# Fitting a helical minibinder to an outer membrane lipoprotein-sorting protein

A surface that mixes greasy and polar groups poses an awkward chemical problem. A binder must cover the nonpolar side chains without stripping water from nearby charges and leaving them unpaired. This site, on an outer membrane lipoprotein-sorting protein from the FCB group of bacteria, is such a surface: methionines, leucines and isoleucines lie among lysines, serines and an aspartate, spread over strands, loops and helices.

Target sequence: MRFCVSLFWLLSISSLYGQTAREIVQAADSKMRGNTSQAQITIQTIRATWSREMTVKTWMKGTDLALILLQSPAKDKGIVYLKRKKEVWNWMPSLEKIIKLPPSMMSQSWMGTDFTNDDLVKESSVVNDYDHSIVGDTIIDDRNCYIIQMLPKPEAAVVWGKLLVCIDKKDFLELHTRFYDEDGSLVNTMNASDIKTMDGRLIPTRFEMIPAGKPNQKTVMVYKAVMFNRPLDDAFFTTEKMKILND

Starting minibinder, 63 residues: MDEEQRELRAQFKKAKKLIIEAHEASGDDDNSELKDLLQYLFHYFPHQGFDLSAFKDEIEKYR

Backbone model:
């Protein structure tokens, strides 16, 4: 009966060869991205003595194309950001010009939030621009998670020196991210929660970005509506569209 | 000046410095893009609640 025991052991071994770190990150990224997405998002900027809320609509296609339209408050209504590959453009109705953002603006705060322009408009490829390794596991909200270290490739034009990302093993949800600068200092923490089925996908719908050392400061993003994989033509993502997007 | 205004001032000064330095490093005698980017900063930062009135003279220099 040693043969039957050996067969059992071989089946156990095959179950130990899971996905690579890169494949885990790719699965999590695909959950939130789809091939296309459109979303309605509320963004609350919270400070020690005040808070401010914006609403935005987003359109995204792959990793290369995005449009973001500010819908409220009235003073920000009609501001549009366009991403085309590595280029980022901003339309401000008050300026009446379309500005191509210089690279030095990509690390700047986006609209006074704790996000940067790179975080919301120019998405770095978390799959292609980093080397990934599993460095441990943890439990977040009763979910077993991988802890994945992400180090930028030498040629990557990214703002972070390191990311640590917690991705749950069952549903591949990115639940926690620590953002480190090039000196190894913690800069931001992002926490994801309110896991719901949205347009047939199980995703977190609440995201909190928390600057290190500032316990009374954060930005909260809430997905109010999202659609995945509706057709979007590349021709939608143009500078001409930016001017007319706020009908 | 409260902590938020000090932080916004620092961010504005850094963005302006980097934009000017990039233009100077380019060697380009045409200042039209520099003027557009500086004008952009004067629209960008007020949407974050920053008062830029102290910088009005500087903006006219690049018109």
């Amino acid at each position: 009966m040693r043969f039957c025991v050996s067969l059992f052991w071989l089946l156990s071994i095959s179950s130990l060869y899971g996905q690579t770190a890169r494949e885990i990150v790719q699965a999590a990224d695909s959950k939130m991205r789809g091939n296309t997405s459109q979303a309605q998002i509320t963004i609350q900027t919270i400070r020690a003595t005040w808070s401010r809320e914006m609403t935005v609509k987003t359109w995204m296609k792959g990793t290369d194309l995005a449009l973001i339209l500010l819908q409220s408050p009235a003073k920000d209504k009609g501001i549009v950001y366009l991403k085309r590959k590595k280029e980022v453009w901003n339309w401000m109705p008050s300026l009446e010009k379309i500005i191509k953002l210089p690279p030095s603006m990509m690390s700047q705060s986006w609209m006074g939030t704790d996000f940067t322009n790179d975080d919301l408009v120019k998405e770095s490829s978390v799959v292609n621009d980093y080397d990934h390794s599993i460095v441990g596991d943890t439990i977040i909200d009763d979910r077993n998670c991988y802890i994945i270290q992400m180090l930028p490739k030498p040629e990557a034009a990214v703002v972070w020196g390191k990311l640590l990302v917690c991705i749950d093993k069952k549903d591949f949800l990115e639940l926690h991210t620590r953002f480190y600068d090039e000196d190894g200092s913690l800069v931001n923490t992002m926490n994801a929660s309110d896991i719901k089925t949205m347009d047939g996908r199980l995703i977190p719908t609440r995201f909190e970005m928390i600057p290190a050392g500032k316990p009374n400061q954060k930005t909260v993003m809430v997905y109010k509506a999202v659609m995945f994989n509706r057709p979007l033509d590349d021709a939608f993502f143009t500078t001409e569209k930016m001017k007319i997007l706020n009908d | 000046m409260d902590e938020e205004q000090r932080e916004l001032r620092a961010q504005f000064k850094k963005a302006k410095k980097l934009i000017i330095e990039a233009h100077e490093a380019s060697g380009d005698d045409d200042n039209s893009e520099l003027k557009d980017l500086l004008q952009y900063l004067f629209h960008y930062f007020p949407h974050q609640g920053f008062d830029l009135s102290a910088f009005k003279d500087e903006i006219e220099k690049y018109r």

Each candidate was made from the best design up to that point, called the parent sequence, and compared with it. All structures and effects on binding were computed with a model, not measured.

## 1. Gln39 to Trp

Changing Gln39 to Trp, in the binder's second helix, made predicted binding far weaker. The glutamine had rested against target Leu95 and hydrogen-bonded to target Lys97. The variant could not be placed on the target with confidence, possibly because a large, rigid indole did not fit where a flexible chain had been.

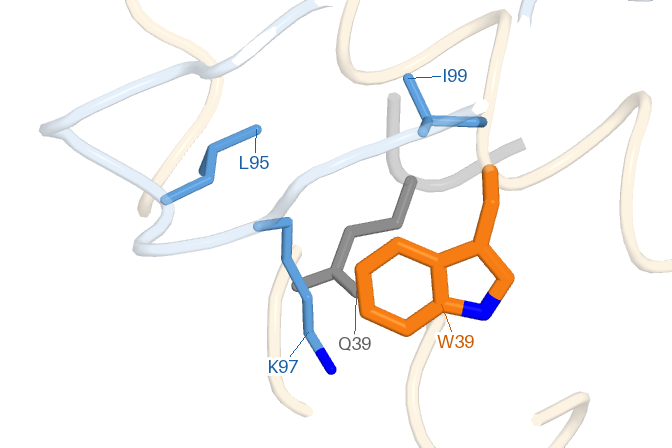
Gln39 to Trp beside target Leu95, Lys97 and Ile99, with the old side chain in gray, the new one in orange and target residues in blue. Dashes in these pictures mark polar contacts in a single prediction; the text follows the consensus of the predictions, so the two can differ.

## 2. Glu4 to Leu and Leu37 to Lys

This candidate combined Glu4 to Leu in the first helix with Leu37 to Lys in the second, and it scored below the parent sequence. Glu4 had touched and hydrogen-bonded to target Trp50, while Leu37 had covered target Pro102. No reliable complex emerged. Either removing a hydrogen-bonding group or putting a charge against a nonpolar ring could have been responsible.

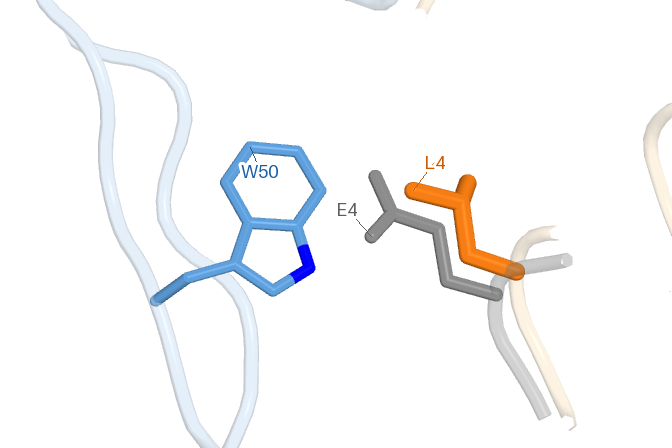
Glu4 to Leu next to target Trp50.

## 3. Asp36 to Ile

Asp36 to Ile, in the second helix, brought a large predicted loss. The aspartate had formed a salt bridge with target Lys97, which a hydrocarbon side chain cannot do. The variant's binding geometry was uncertain, but the missing charge pair was a plausible cause.

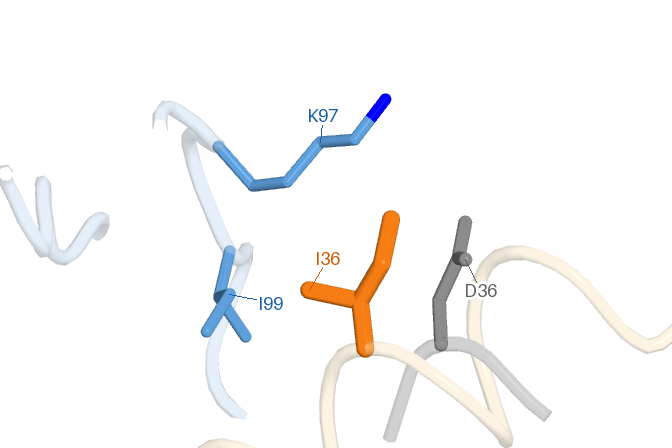
Asp36 to Ile near target Lys97 and Ile99.

## 4. Glu7 to Trp and His43 to Asp

With Glu7 to Trp and His43 to Asp, the binder underperformed badly in silico. Glu7, in the first helix, had made a salt bridge to target Lys214. His43, in the second, had nestled against target Met92, Ser94 and Leu95 and hydrogen-bonded to the serine. A carboxylate may have suited that partly greasy patch poorly, but with two substitutions and no dependable structure, the cause stayed open.

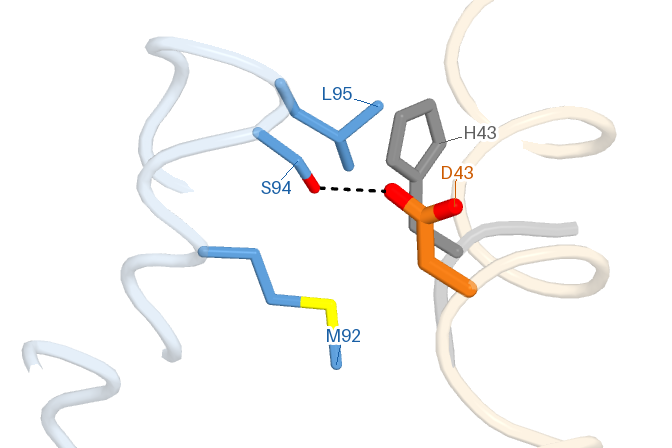
His43 to Asp with target Met92, Ser94 and Leu95.

## 5. Gln39 to Met

Gln39 to Met left predicted binding about the same, and the parent sequence was retained. Methionine gave up the hydrogen bond to target Lys97 and only grazed target Leu95. That bond therefore seemed dispensable, which pointed to size or shape as the trouble with tryptophan here.

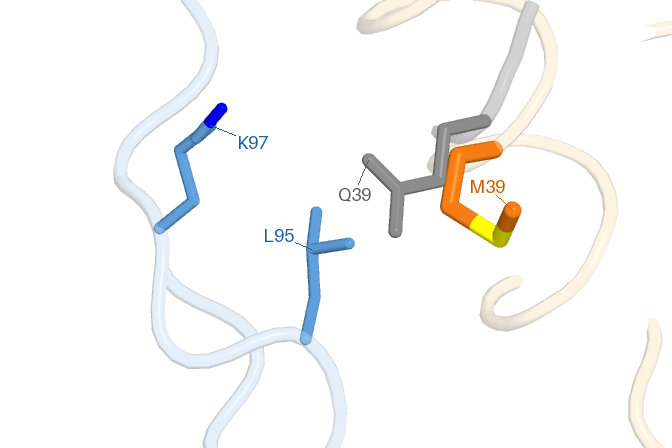
Gln39 to Met alongside target Leu95 and Lys97.

## 6. Tyr40 to Asn

The candidate carrying Tyr40 to Asn scored far below its parent. From the second helix, tyrosine had hydrogen-bonded to target Asn90 and lain against that residue and target Met92, Leu95 and Ile99. Asparagine can also hydrogen-bond, but it was probably too short and polar to cover this patch. No trustworthy bound arrangement was found.

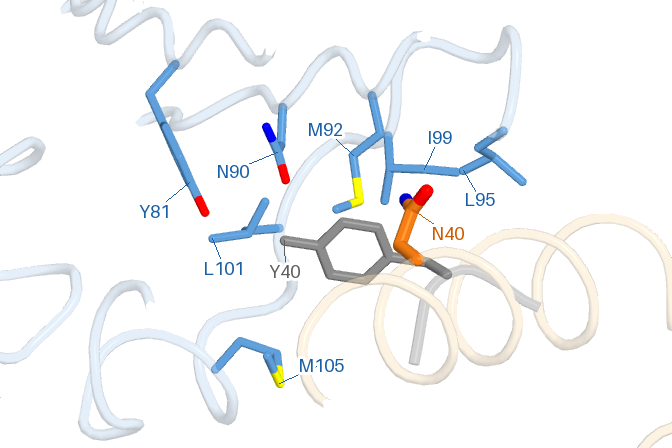
Tyr40 to Asn, laid onto the parent's pose, among target residues including Asn90, Met92, Leu95 and Ile99.

## 7. Gln11 to Tyr and His43 to Asn

Together, Gln11 to Tyr and His43 to Asn were expected to hurt binding severely. Gln11, in the first helix, had only brushed target Gln108 and Ser109, whereas His43 had supplied both packing and a hydrogen bond around target Ser94. The variant's placement was unresolved. Loss of the histidine ring was a reasonable suspect, although the added tyrosine could also have interfered.

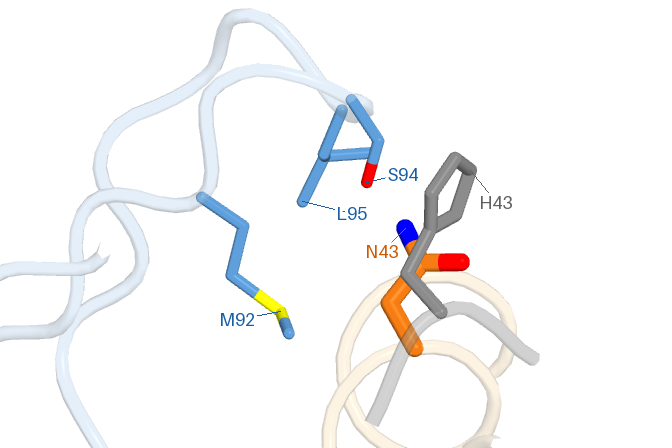
His43 to Asn, superimposed on the parent's pose, near target Met92, Ser94 and Leu95.

## 8. Arg9 to Glu and His47 to Lys

Pairing Arg9 to Glu with His47 to Lys produced a predicted gain, and both entered the parent sequence. Position 9, in the first helix, had no persistent target contact in either form. His47, in the second, had hydrogen-bonded to target Asp76 and touched target Ile79 and Met92.

Lys47 instead formed a salt bridge with Asp76, made backbone-mediated hydrogen bonds with target Arg52 and Lys75, and lay along target Ile79 and Met111. Binder Tyr44 and Phe45 also gained contacts with target Gln108 and Met105, respectively. A long chain with a positive tip plausibly suited an acid flanked by nonpolar residues, though neither substitution was tested alone.

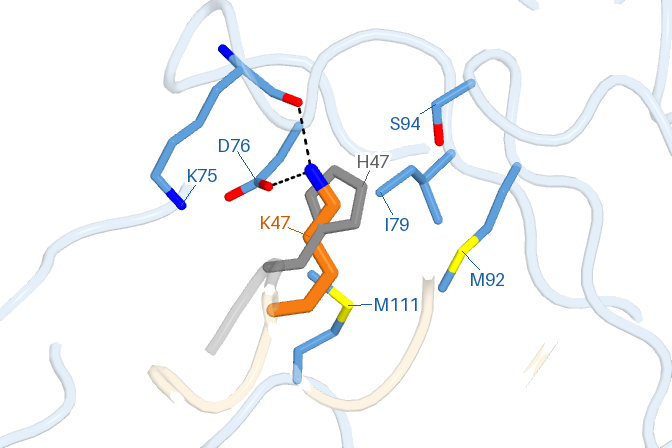
His47 to Lys amid target residues including Lys75, Asp76, Ile79 and Met111.

## 9. Leu18 to Gly and Ile19 to Arg

Predicted binding was much weaker after Leu18 to Gly and Ile19 to Arg. These first-helix neighbors had leaned on target Ser104 and Pro102, respectively, and the variant had no well-defined docking position. Glycine removes a side chain and tends to destabilize helices, while arginine brings charge to a nonpolar contact. Either might explain the result.

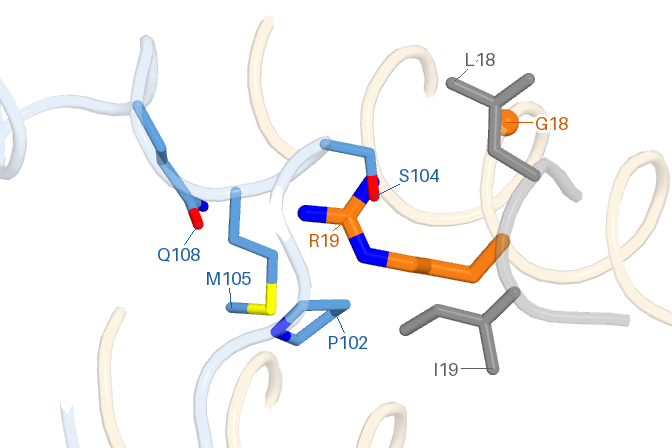
Leu18 to Gly and Ile19 to Arg opposite target Pro102, Ser104, Met105 and Gln108.

## 10. Ala15 to Val

Ala15 to Val, in the first helix, outperformed the parent sequence in silico and was carried forward. Alanine had scarcely reached target Ser104 and Met105. Valine settled against target Met105 and Gln108, and binder Gln11 picked up a hydrogen bond to Gln108. The extra methyl groups apparently filled a small gap between the proteins.

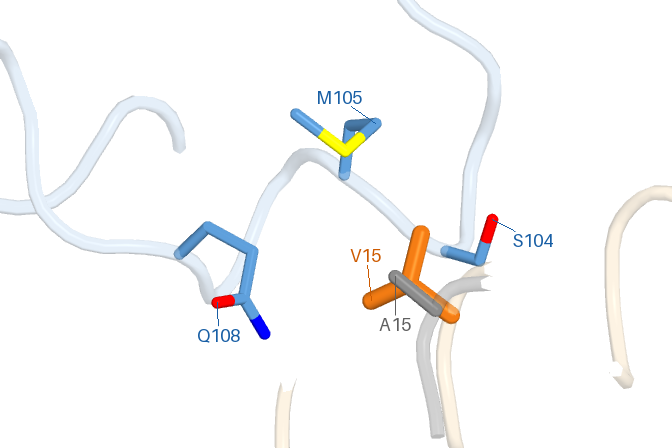
Ala15 to Val facing target Ser104, Met105 and Gln108.

## 11. Asp2 to Ser and Leu38 to Ile

A candidate with Asp2 to Ser, in the N-terminal loop, and Leu38 to Ile, in the second helix, scored above the parent sequence and replaced it. Neither position touched the target consistently before or after, so the contacts did not explain the improvement.

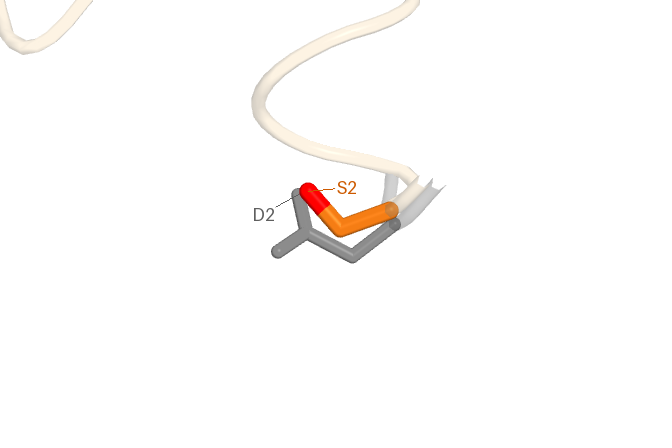
Asp2 to Ser, with no target residue close enough to draw.

## 12. Leu18 to Gln and Leu37 to Trp

Leu18 to Gln plus Leu37 to Trp gave a steep predicted loss. The partners were unchanged: position 18 still met target Ser104, and position 37 still met target Pro102. The contacts thus offered no clear reason, although tryptophan's bulk or glutamine's polarity may have made a poorer fit than leucine.

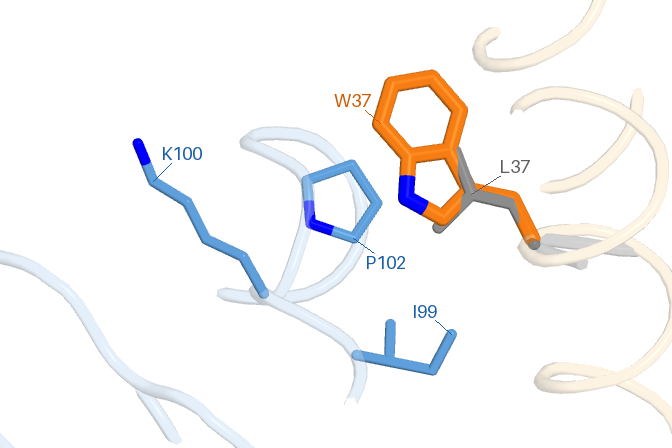
Leu37 to Trp beside target Ile99, Lys100 and Pro102.

## 13. Asp36 to Tyr

Changing Asp36 to Tyr was expected to hurt greatly. Tyrosine stayed in contact with target Lys97, but the salt bridge disappeared, as did binder Gln39's hydrogen bond to that lysine. Taken with the isoleucine result, this suggested that position 36 needed its negative charge and that contact alone was a poor substitute.

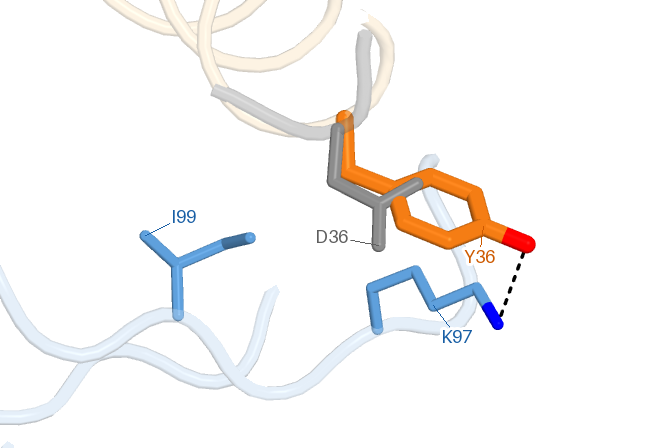
Asp36 to Tyr next to target Lys97 and Ile99.

## 14. Leu18 to Phe and His43 to Ser

The combination of Leu18 to Phe and His43 to Ser scored far below the parent sequence. Leu18 had touched target Ser104, while His43 had hydrogen-bonded to target Ser94 and sat against it and target Leu95. The new complex was too uncertain to interpret. Every candidate lacking His43 had fared badly, hinting that its ring mattered, but each also carried another substitution.

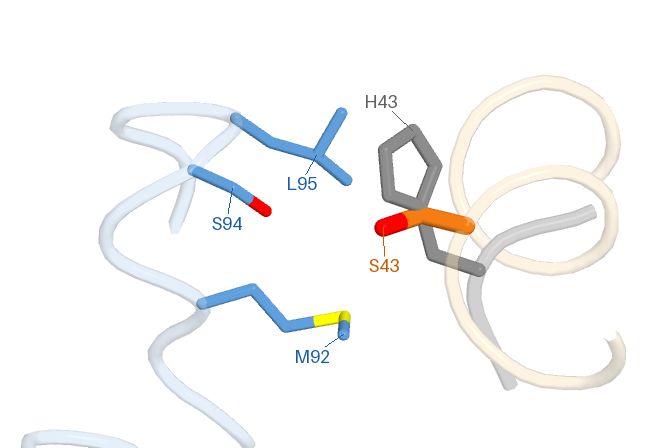
His43 to Ser near target Met92, Ser94 and Leu95.

## 15. Gln48 to Arg

Gln48 to Arg, in the second helix, weakened predicted binding. Arginine kept glutamine's contacts with target Ser109 and Gly112 and even added a hydrogen bond to target Gln108, so the contacts did not account for the loss. Perhaps the cost of confining a long, charged side chain outweighed the new bond.

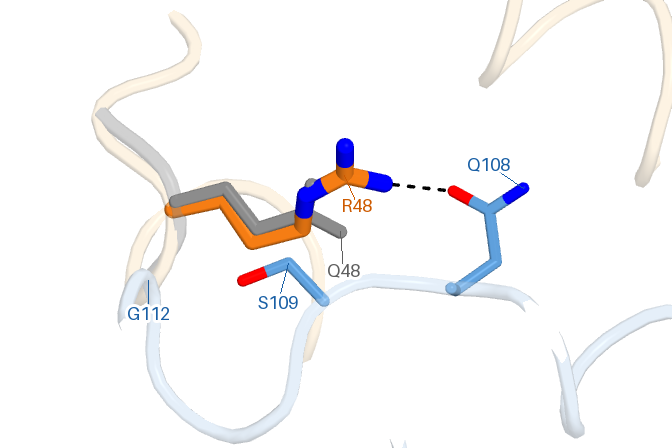
Gln48 to Arg with target Gln108, Ser109 and Gly112.

## 16. Tyr40 to Trp

With Tyr40 to Trp, the candidate underperformed in silico. Tryptophan preserved the hydrogen bond to target Asn90 and the contacts with target Met92, Leu95, Ile99 and Leu101. It stopped packing against Asn90 but reached target Met105, and binder His43 gained contact with Met92. The loss was milder than with asparagine, consistent with a patch that favored an aromatic ring but fitted tyrosine better.

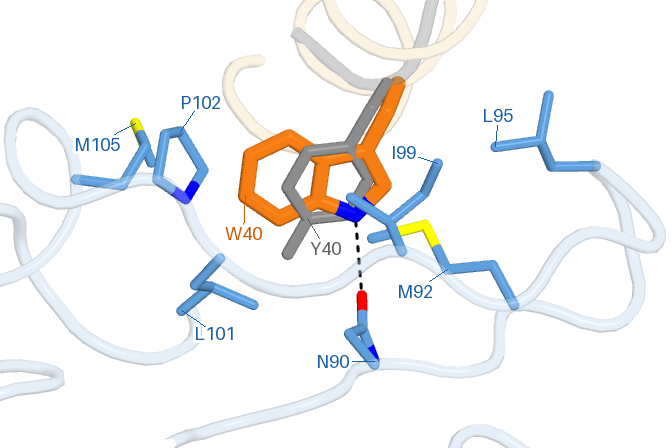
Tyr40 to Trp among target residues including Asn90, Met92, Leu101 and Met105.

## 17. Tyr44 to Asn

Tyr44 to Asn, in the second helix, led to far weaker predicted binding. Tyrosine had lain against target Met92, Met105 and Gln108 while hydrogen-bonding to the backbone of target Ser109 and to target Asn117. The variant yielded no convincing complex, probably because a short amide could neither cover the methionines nor reach those polar partners.

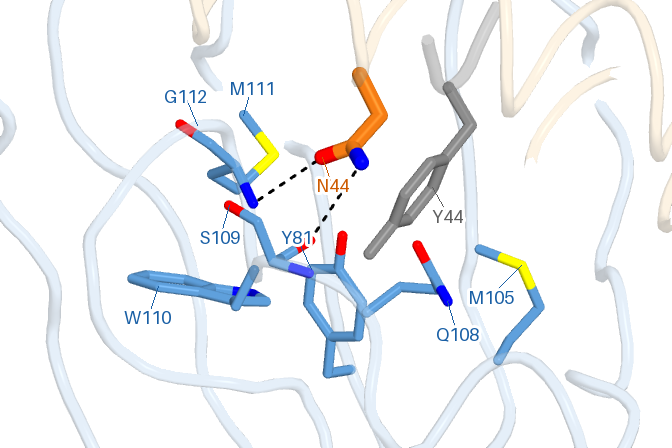
Tyr44 to Asn near target residues including Met105, Gln108, Ser109 and Met111.

## What this target wants from a binder

The best design was candidate 11, which scored far above the start and had a confidently predicted interface. It carried Asp2 to Ser, Arg9 to Glu, Ala15 to Val, Leu38 to Ile and His47 to Lys.

Final sequence: MSEEQRELEAQFKKVKKLIIEAHEASGDDDNSELKDLIQYLFHYFPKQGFDLSAFKDEIEKYR

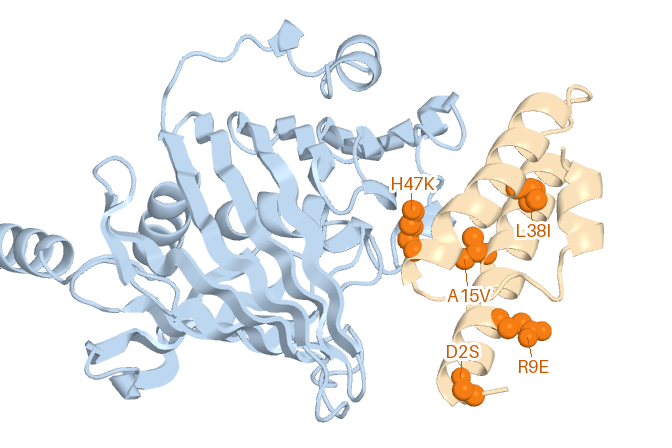
The final complex, with the target in pale blue, the binder in pale orange and side chains that differ from the start as orange spheres.

The predictions favored an interface carried mainly by the binder's second helix, with rings that combined nonpolar cover and hydrogen bonding. Tyr40 spanned the target patch around Asn90, Met92 and Leu95, and Tyr44 lay against target methionines while reaching the Ser109 backbone. Histidine at position 43, facing target Ser94, also appeared worth keeping, on less direct evidence.

Around those rings, the predictions favored complementary charges: an acid at binder position 36 for target Lys97, and probably lysine at position 47 for target Asp76. Modest aliphatic side chains suited the target stretch from Pro102 to Gln108, with Val15 joining Leu18, Ile19, Leu37 and Leu41 on the binder. Position 39 accepted either glutamine or methionine.

The changes to avoid, by these predictions, were replacing either interface tyrosine with a short amide, removing the charge at 36, and placing tryptophan at 39 or 40 or arginine at 48. Paired substitutions also cautioned against charge or bulk opposite target Pro102. An extra contact did not by itself mean stronger predicted binding.